The target is Mu-like prophage FluMu protein gp41.

Target sequence: MKVKLEKALTTTGGEVKEVEFDFNKLKGSDLIAAEKEVRVMGDQTPSVFLSMNFQAIVAAKLIGIPVDDILDLPATDFRNIVFPVANFLLS

Starting binder sequence: SPEEDEAARRYFIKLILAAVKIAIQRRRATGDVPGYRRDLREMLEKILREARIFASPAVARLIERLIDEALATAAKDDLGGLDRIAARLERMLS

This is the structural model for those sequences.
Amino acid sequence: MKVKLEKALTTTGGEVKEVEFDFNKLKGSDLIAAEKEVRVMGDQTPSVFLSMNFQAIVAAKLIGIPVDDILDLPATDFRNIVFPVANFLLS
Amino acid sequence: SPEEDEAARRYFIKLILAAVKIAIQRRRATGDVPGYRRDLREMLEKILREARIFASPAVARLIERLIDEALATAAKDDLGGLDRIAARLERMLS
């Protein structure tokens, strides 16, 4: 799944305006850790799959960047990142 | 754009559907009426706030109407009504 961005993200491989999600690399332990992280953020959404913060944490794990870099994106880039993640989680 | 509106519409309808299904399951499993109503309200109000931020005004108005209906139905503890709402949301996604 490829996502194009208006604002570049800084990754270990440099600045990119496109990211690709490989959901096959996502492990159950990643989701358990993401739930702990979203609760530390103070997000009490009863089901974490419905939380944009949780979806952003999962996206950040898949890209290999801090979640704050996702949260700091322009609104349109942010939604274009979290929508595919949510679609996978709720599929 | 129409494509962005469709993506946002589908995203938020999926979230509402999941929230309604979770609430129905909780109500049937526990019988805790105040608990399931509170959880559903919390999930749906958050969904509406996010729709107002990340979707077009037209999509946000649709999402608000769907949420208002679900909350009104839950306020009556009308579980059959919630089942029918979930079925309609599934058809909207098909």

Nothing here is measured; every structure and every change in binding is a computed prediction.

## Y11A and E50V

On binder helix 1, Tyr11 touches the target's Met52, Phe83 and Ala86 and hydrogen-bonds to its Gln55. On helix 2, Glu50 also touches Met52. Would Y11A with E50V hurt the binder's grip?

Yes, predicted binding weakens sharply, and no reliable complex emerges. Losing the ring may matter, but this pair cannot separate the causes.

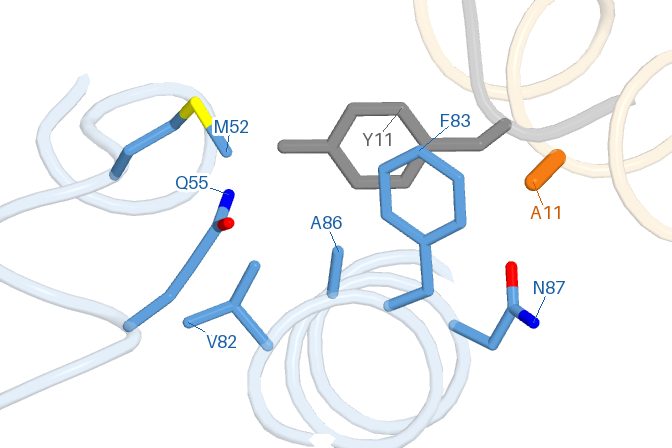
Y11A near target Met52, Gln55 and Phe83, with the old side chain gray, the new one orange and target residues blue. These views use one predicted model apiece and draw its polar contacts as dashes; the text goes by what most predictions agree on, which may be fewer bonds.

## E4N and F54M

Binder Glu4 forms a salt bridge with target Arg79, while binder Phe54 sits among the target's Met52, Ala75, Phe78 and Arg79. True or false: E4N with F54M would cost some binding?

True, the predicted loss is large. Asn4 offers Arg79 only a hydrogen bond, Met54 keeps just Met52 and Phe78, and binder Ala8 leaves target Phe83. Either mutation could be responsible.

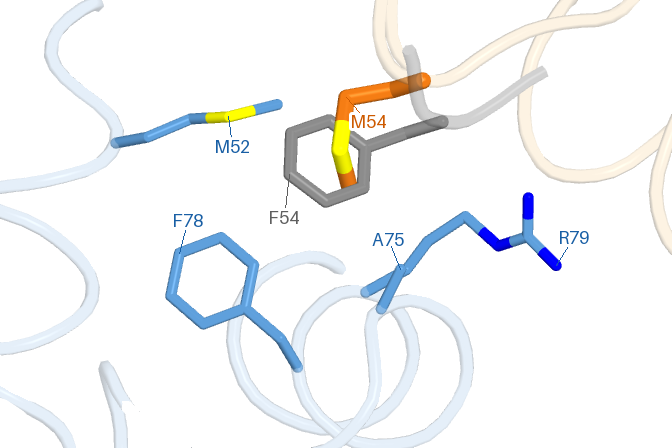
F54M beside target Met52, Ala75, Phe78 and Arg79.

## L15W

Leu15, on binder helix 1, rests against target Leu50. Is the binder worse after L15W than the best design so far?

Yes, it is predicted to bind far worse. No dependable placement is found, so crowding by the bulky tryptophan is only a guess.

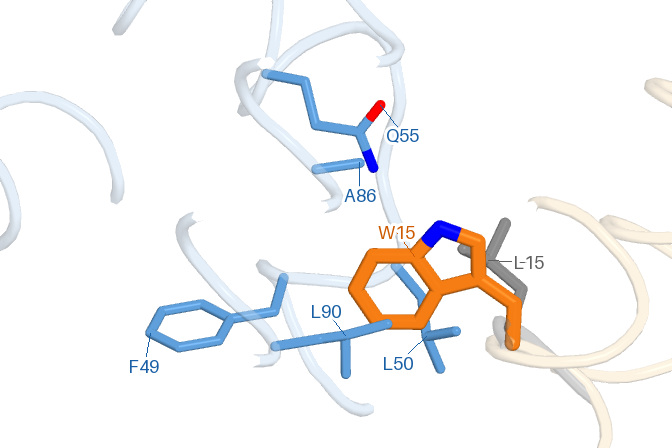
L15W beside target Phe49, Leu50 and Leu90.

## Y11W and F54W

The binder's Tyr11 and Phe54 both touch target Met52 and nearby helical residues. Is the variant with Y11W and F54W worse at binding?

Yes, much worse in the prediction, which yields no trustworthy complex. At least one site may lack room for a larger ring.

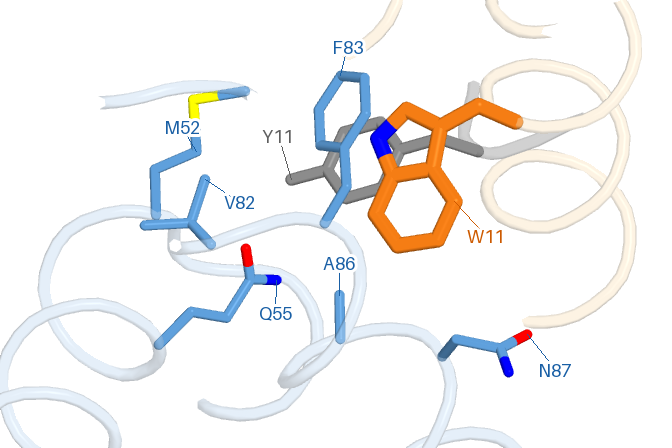
Y11W among target Met52, Gln55, Phe83 and Ala86.

## L15M and F54L

Binder Leu15 meets target Leu50, and binder Phe54 reaches target Met52, Ala75, Phe78 and Arg79. True or false: L15M with F54L makes a weaker binder?

True, modelled binding is weaker. Met15 still touches Leu50, but Leu54 loses Ala75 and Phe78. Leucine probably fills the site less well, though L15M may contribute.

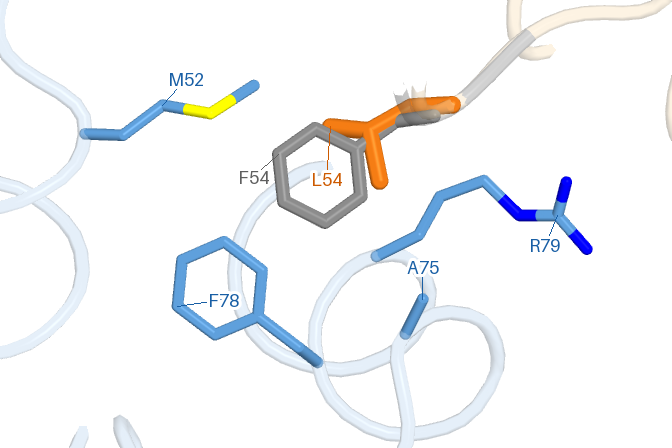
F54L beside target Met52, Ala75, Phe78 and Arg79.

## E50V

Binder Glu50 lies against target Met52. Does E50V alone improve binding?

No, predicted binding is far worse, with no reliable placement. This mutation is therefore damaging even with Tyr11 intact. Valine is nonpolar and branches near the backbone, which helices tolerate poorly; either property might matter.

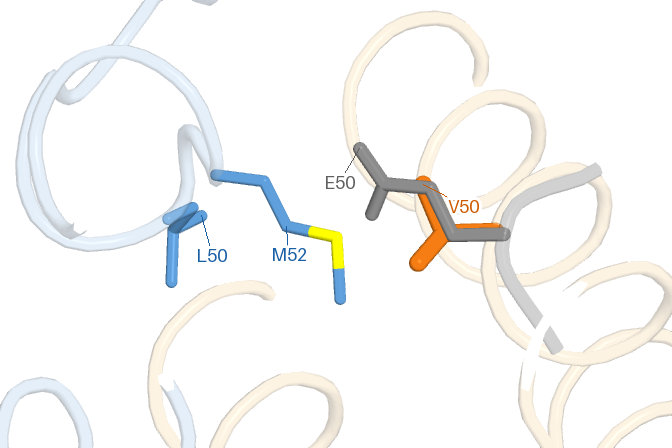
E50V near target Leu50 and Met52.

## D39L

Asp39, on binder helix 2, touches Pro46 in a target loop. Would the D39L variant hurt the binder's grip?

No, it is predicted to improve it, and D39L is carried forward. Leu39 touches the same proline, whose nonpolar ring probably suits a hydrocarbon neighbor better than a charged one.

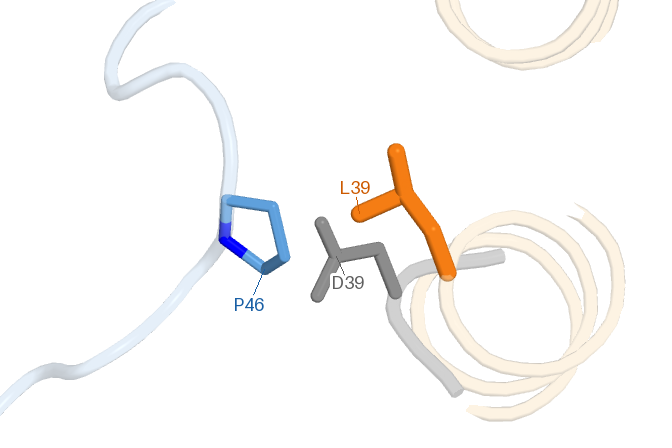
D39L beside target Pro46.

## A7M and A8I

On binder helix 1, Ala7 only grazes target Phe83, while Ala8 sits against it. True or false: A7M with A8I would cost some binding?

True, computed binding falls. Both new side chains contact Phe83, and Ile8 also reaches target Arg79, but binder Phe54 loses its backbone hydrogen bond to that arginine. The added bulk may disturb the neighboring fit.

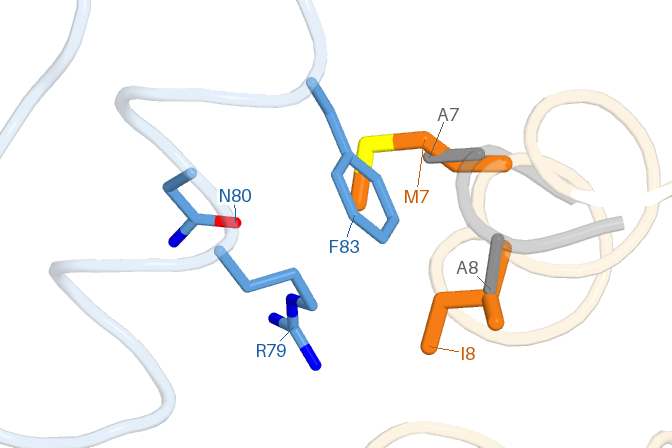
A7M and A8I near target Arg79, Asn80 and Phe83.

## A7G and E50F

Binder Ala7 brushes target Phe83, and binder Glu50 contacts target Met52. Is the binder worse after A7G and E50F?

Yes, it is expected to bind far worse, and no credible complex appears. Glycine could loosen helix 1, or position 50 could reject a nonpolar ring.

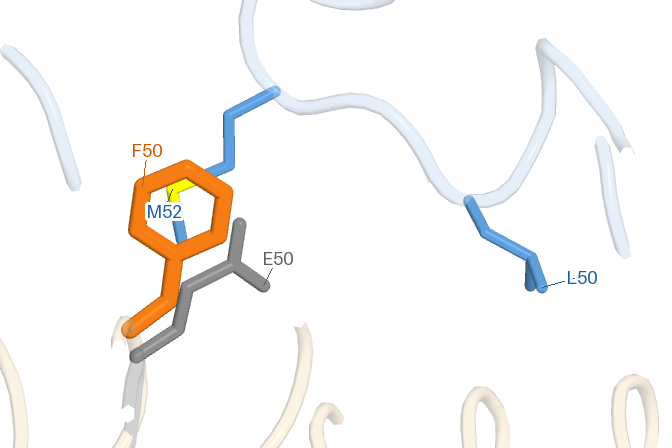
E50F near target Leu50 and Met52.

## L15Y and L39I

The binder's Leu15 and Leu39 touch the target's Leu50 and Pro46, respectively. Is the variant with L15Y and L39I worse than the best design so far?

Yes, its predicted binding is much worse. Yet Ile39 keeps Pro46, and Tyr15 adds target Phe49, Ala86 and Leu90, with hydrogen bonds to target Gln55 and the Phe49 backbone. These contacts do not explain the loss.

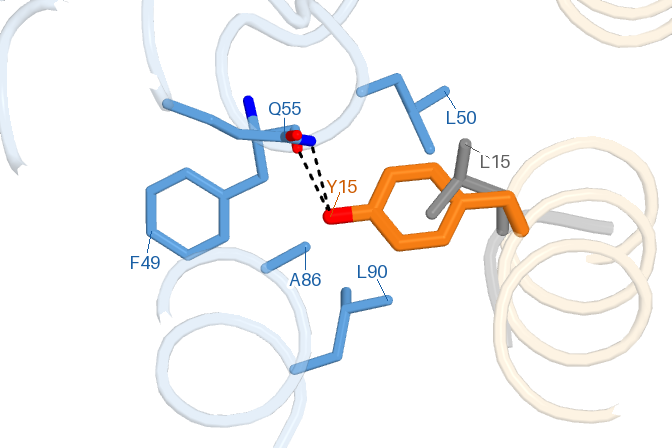
L15Y among target Phe49, Leu50, Gln55, Ala86 and Leu90.

## E50A

E50A trims binder Glu50, next to target Met52, to a methyl side chain. True or false: this makes a weaker binder?

True, and the predicted drop is large, although Ala50 still touches Met52. Alanine is small and favors helices, so lost polarity is a likelier common thread with valine and phenylalanine than bulk or helix strain.

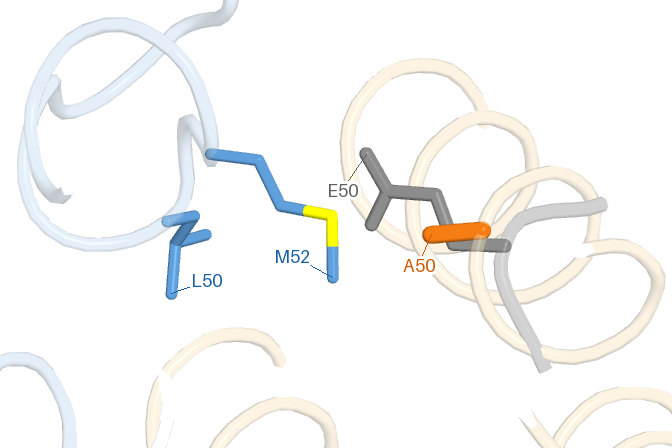
E50A near target Leu50 and Met52.

## E42I and M43D

On binder helix 2, Glu42 and Met43 both touch target Pro46, and Met43 also meets target Leu50. Does E42I with M43D improve binding?

Yes, according to the prediction, and both mutations are kept. Their positions retain those contacts, and binder Asp43 adds hydrogen bonds to the side chain and backbone of target Ser47. Binder Lys46 leaves target Thr45 and regains its starting salt bridge to the target's own Asp43, while binder Glu50 hydrogen-bonds to the target's Met52 backbone. Polar anchoring of the loop plausibly helps, though Ile42 may share the credit.

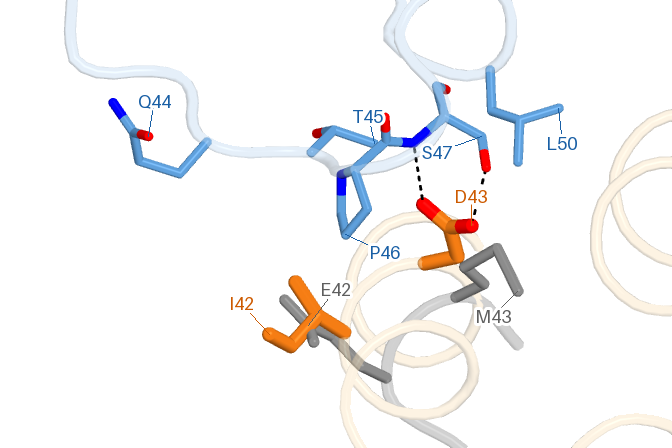
E42I and M43D beside target Pro46, Ser47 and Leu50.

## I42M and E50N

Binder Ile42 now touches target Pro46, and binder Glu50 both touches and hydrogen-bonds to target Met52. Would I42M with E50N hurt the grip?

No, modelled binding improves, and both are carried forward. Met42 keeps Pro46, and Asn50 keeps Met52 without the hydrogen bond, so the contacts leave the gain unexplained. Asparagine does fit the apparent preference for polarity here.

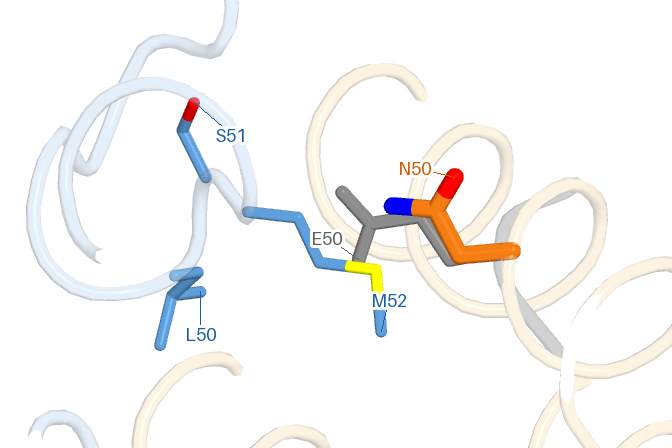
E50N near target Leu50, Ser51 and Met52.

## K14H and L15W

On binder helix 1, Lys14 hydrogen-bonds to target Asn87, and Leu15 touches target Leu50. True or false: K14H with L15W would cost some binding?

True, predicted binding falls steeply. His14 trades Asn87 for target Leu90, Trp15 adds target Phe49, Ala86 and Leu90, and binder Ile47 reaches Leu50. But binder Tyr11 loses its packing against target Gln55. Tryptophan, already costly alone in an earlier variant, may distort the fit.

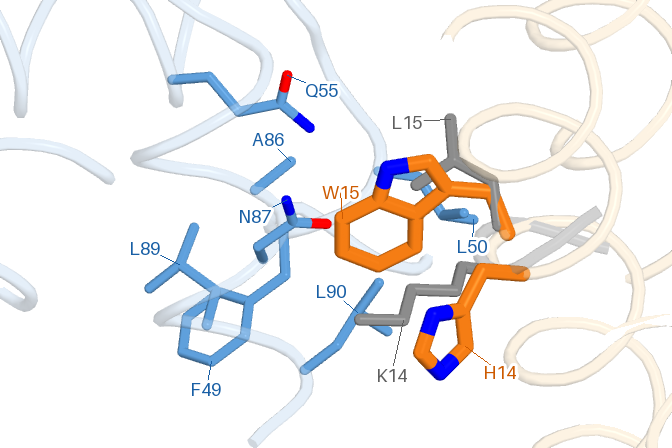
K14H and L15W near target Phe49, Leu50, Asn87 and Leu90.

## L15V

L15V shortens binder Leu15 where it meets target Leu50. Is this binder worse than the best design so far?

No, it is predicted to bind about the same, and Leu15 stays. Val15 still reaches Leu50, and binder Lys14 picks up target Leu90. The site seems to accept a smaller aliphatic side chain more readily than a large aromatic one.

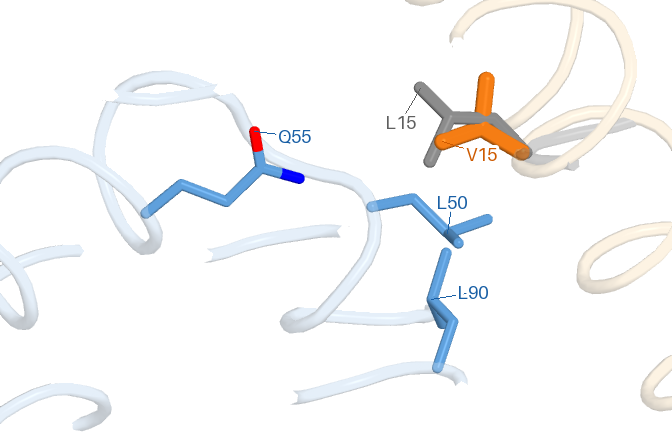
L15V near target Leu50, Gln55 and Leu90.

## E4R and D43P

Binder Glu4 now has a backbone hydrogen bond with target Arg79, and binder Asp43 hydrogen-bonds to target Ser47. Is the variant with E4R and D43P worse at binding?

Yes, far worse by prediction. Arg4 keeps the backbone bond, but Pro43 loses Ser47. Binder Phe12 also leaves target Met52, while binder Lys46 gains a hydrogen bond to target Thr45. The lost Ser47 bonds, a proline within helix 2, or repulsion between the arginines could each contribute.

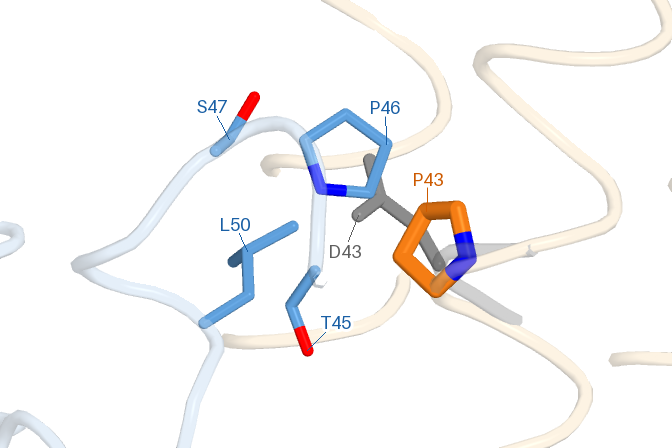
D43P beside target Thr45, Pro46, Ser47 and Leu50.

## What this target wants

The best design overall carries D39L, E42M, M43D and E50N, and is predicted to bind far better than the start.

Final sequence: SPEEDEAARRYFIKLILAAVKIAIQRRRATGDVPGYRRLLRMDLEKILRNARIFASPAVARLIERLIDEALATAAKDDLGGLDRIAARLERMLS

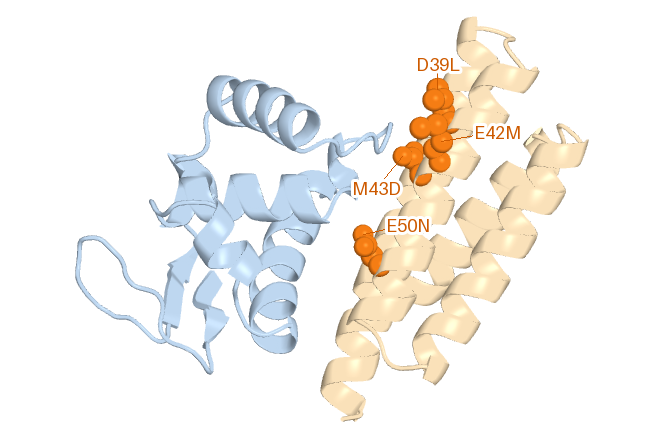
The final complex, with the target pale blue, the binder pale orange and side chains that differ from the start as orange spheres.

On binder helix 1, the predictions favor Tyr11 against target Met52, Gln55, Phe83 and Ala86, small alanines at 7 and 8 beside Phe83, and leucine or valine at 15 against target Leu50. The binder's Glu4, Phe12 and Lys14 add contacts with the target's Arg79, Met52 and Asn87, respectively.

On helix 2, they favor nonpolar side chains at 39 and 42 around target Pro46, aspartate at 43 for target Ser47, and Lys46 opposite target Asp43. Position 50 appears to need a polar residue such as asparagine, and 54 a phenylalanine spanning target Met52, Ala75 and Phe78.

The predictions argue against large aromatics at binder position 15 and nonpolar residues at 50. On the evidence of paired mutations only, they also discourage replacing Tyr11 or Phe54, enlarging 7 and 8, and placing proline at 43. Extra contacts alone do not ensure better predicted binding.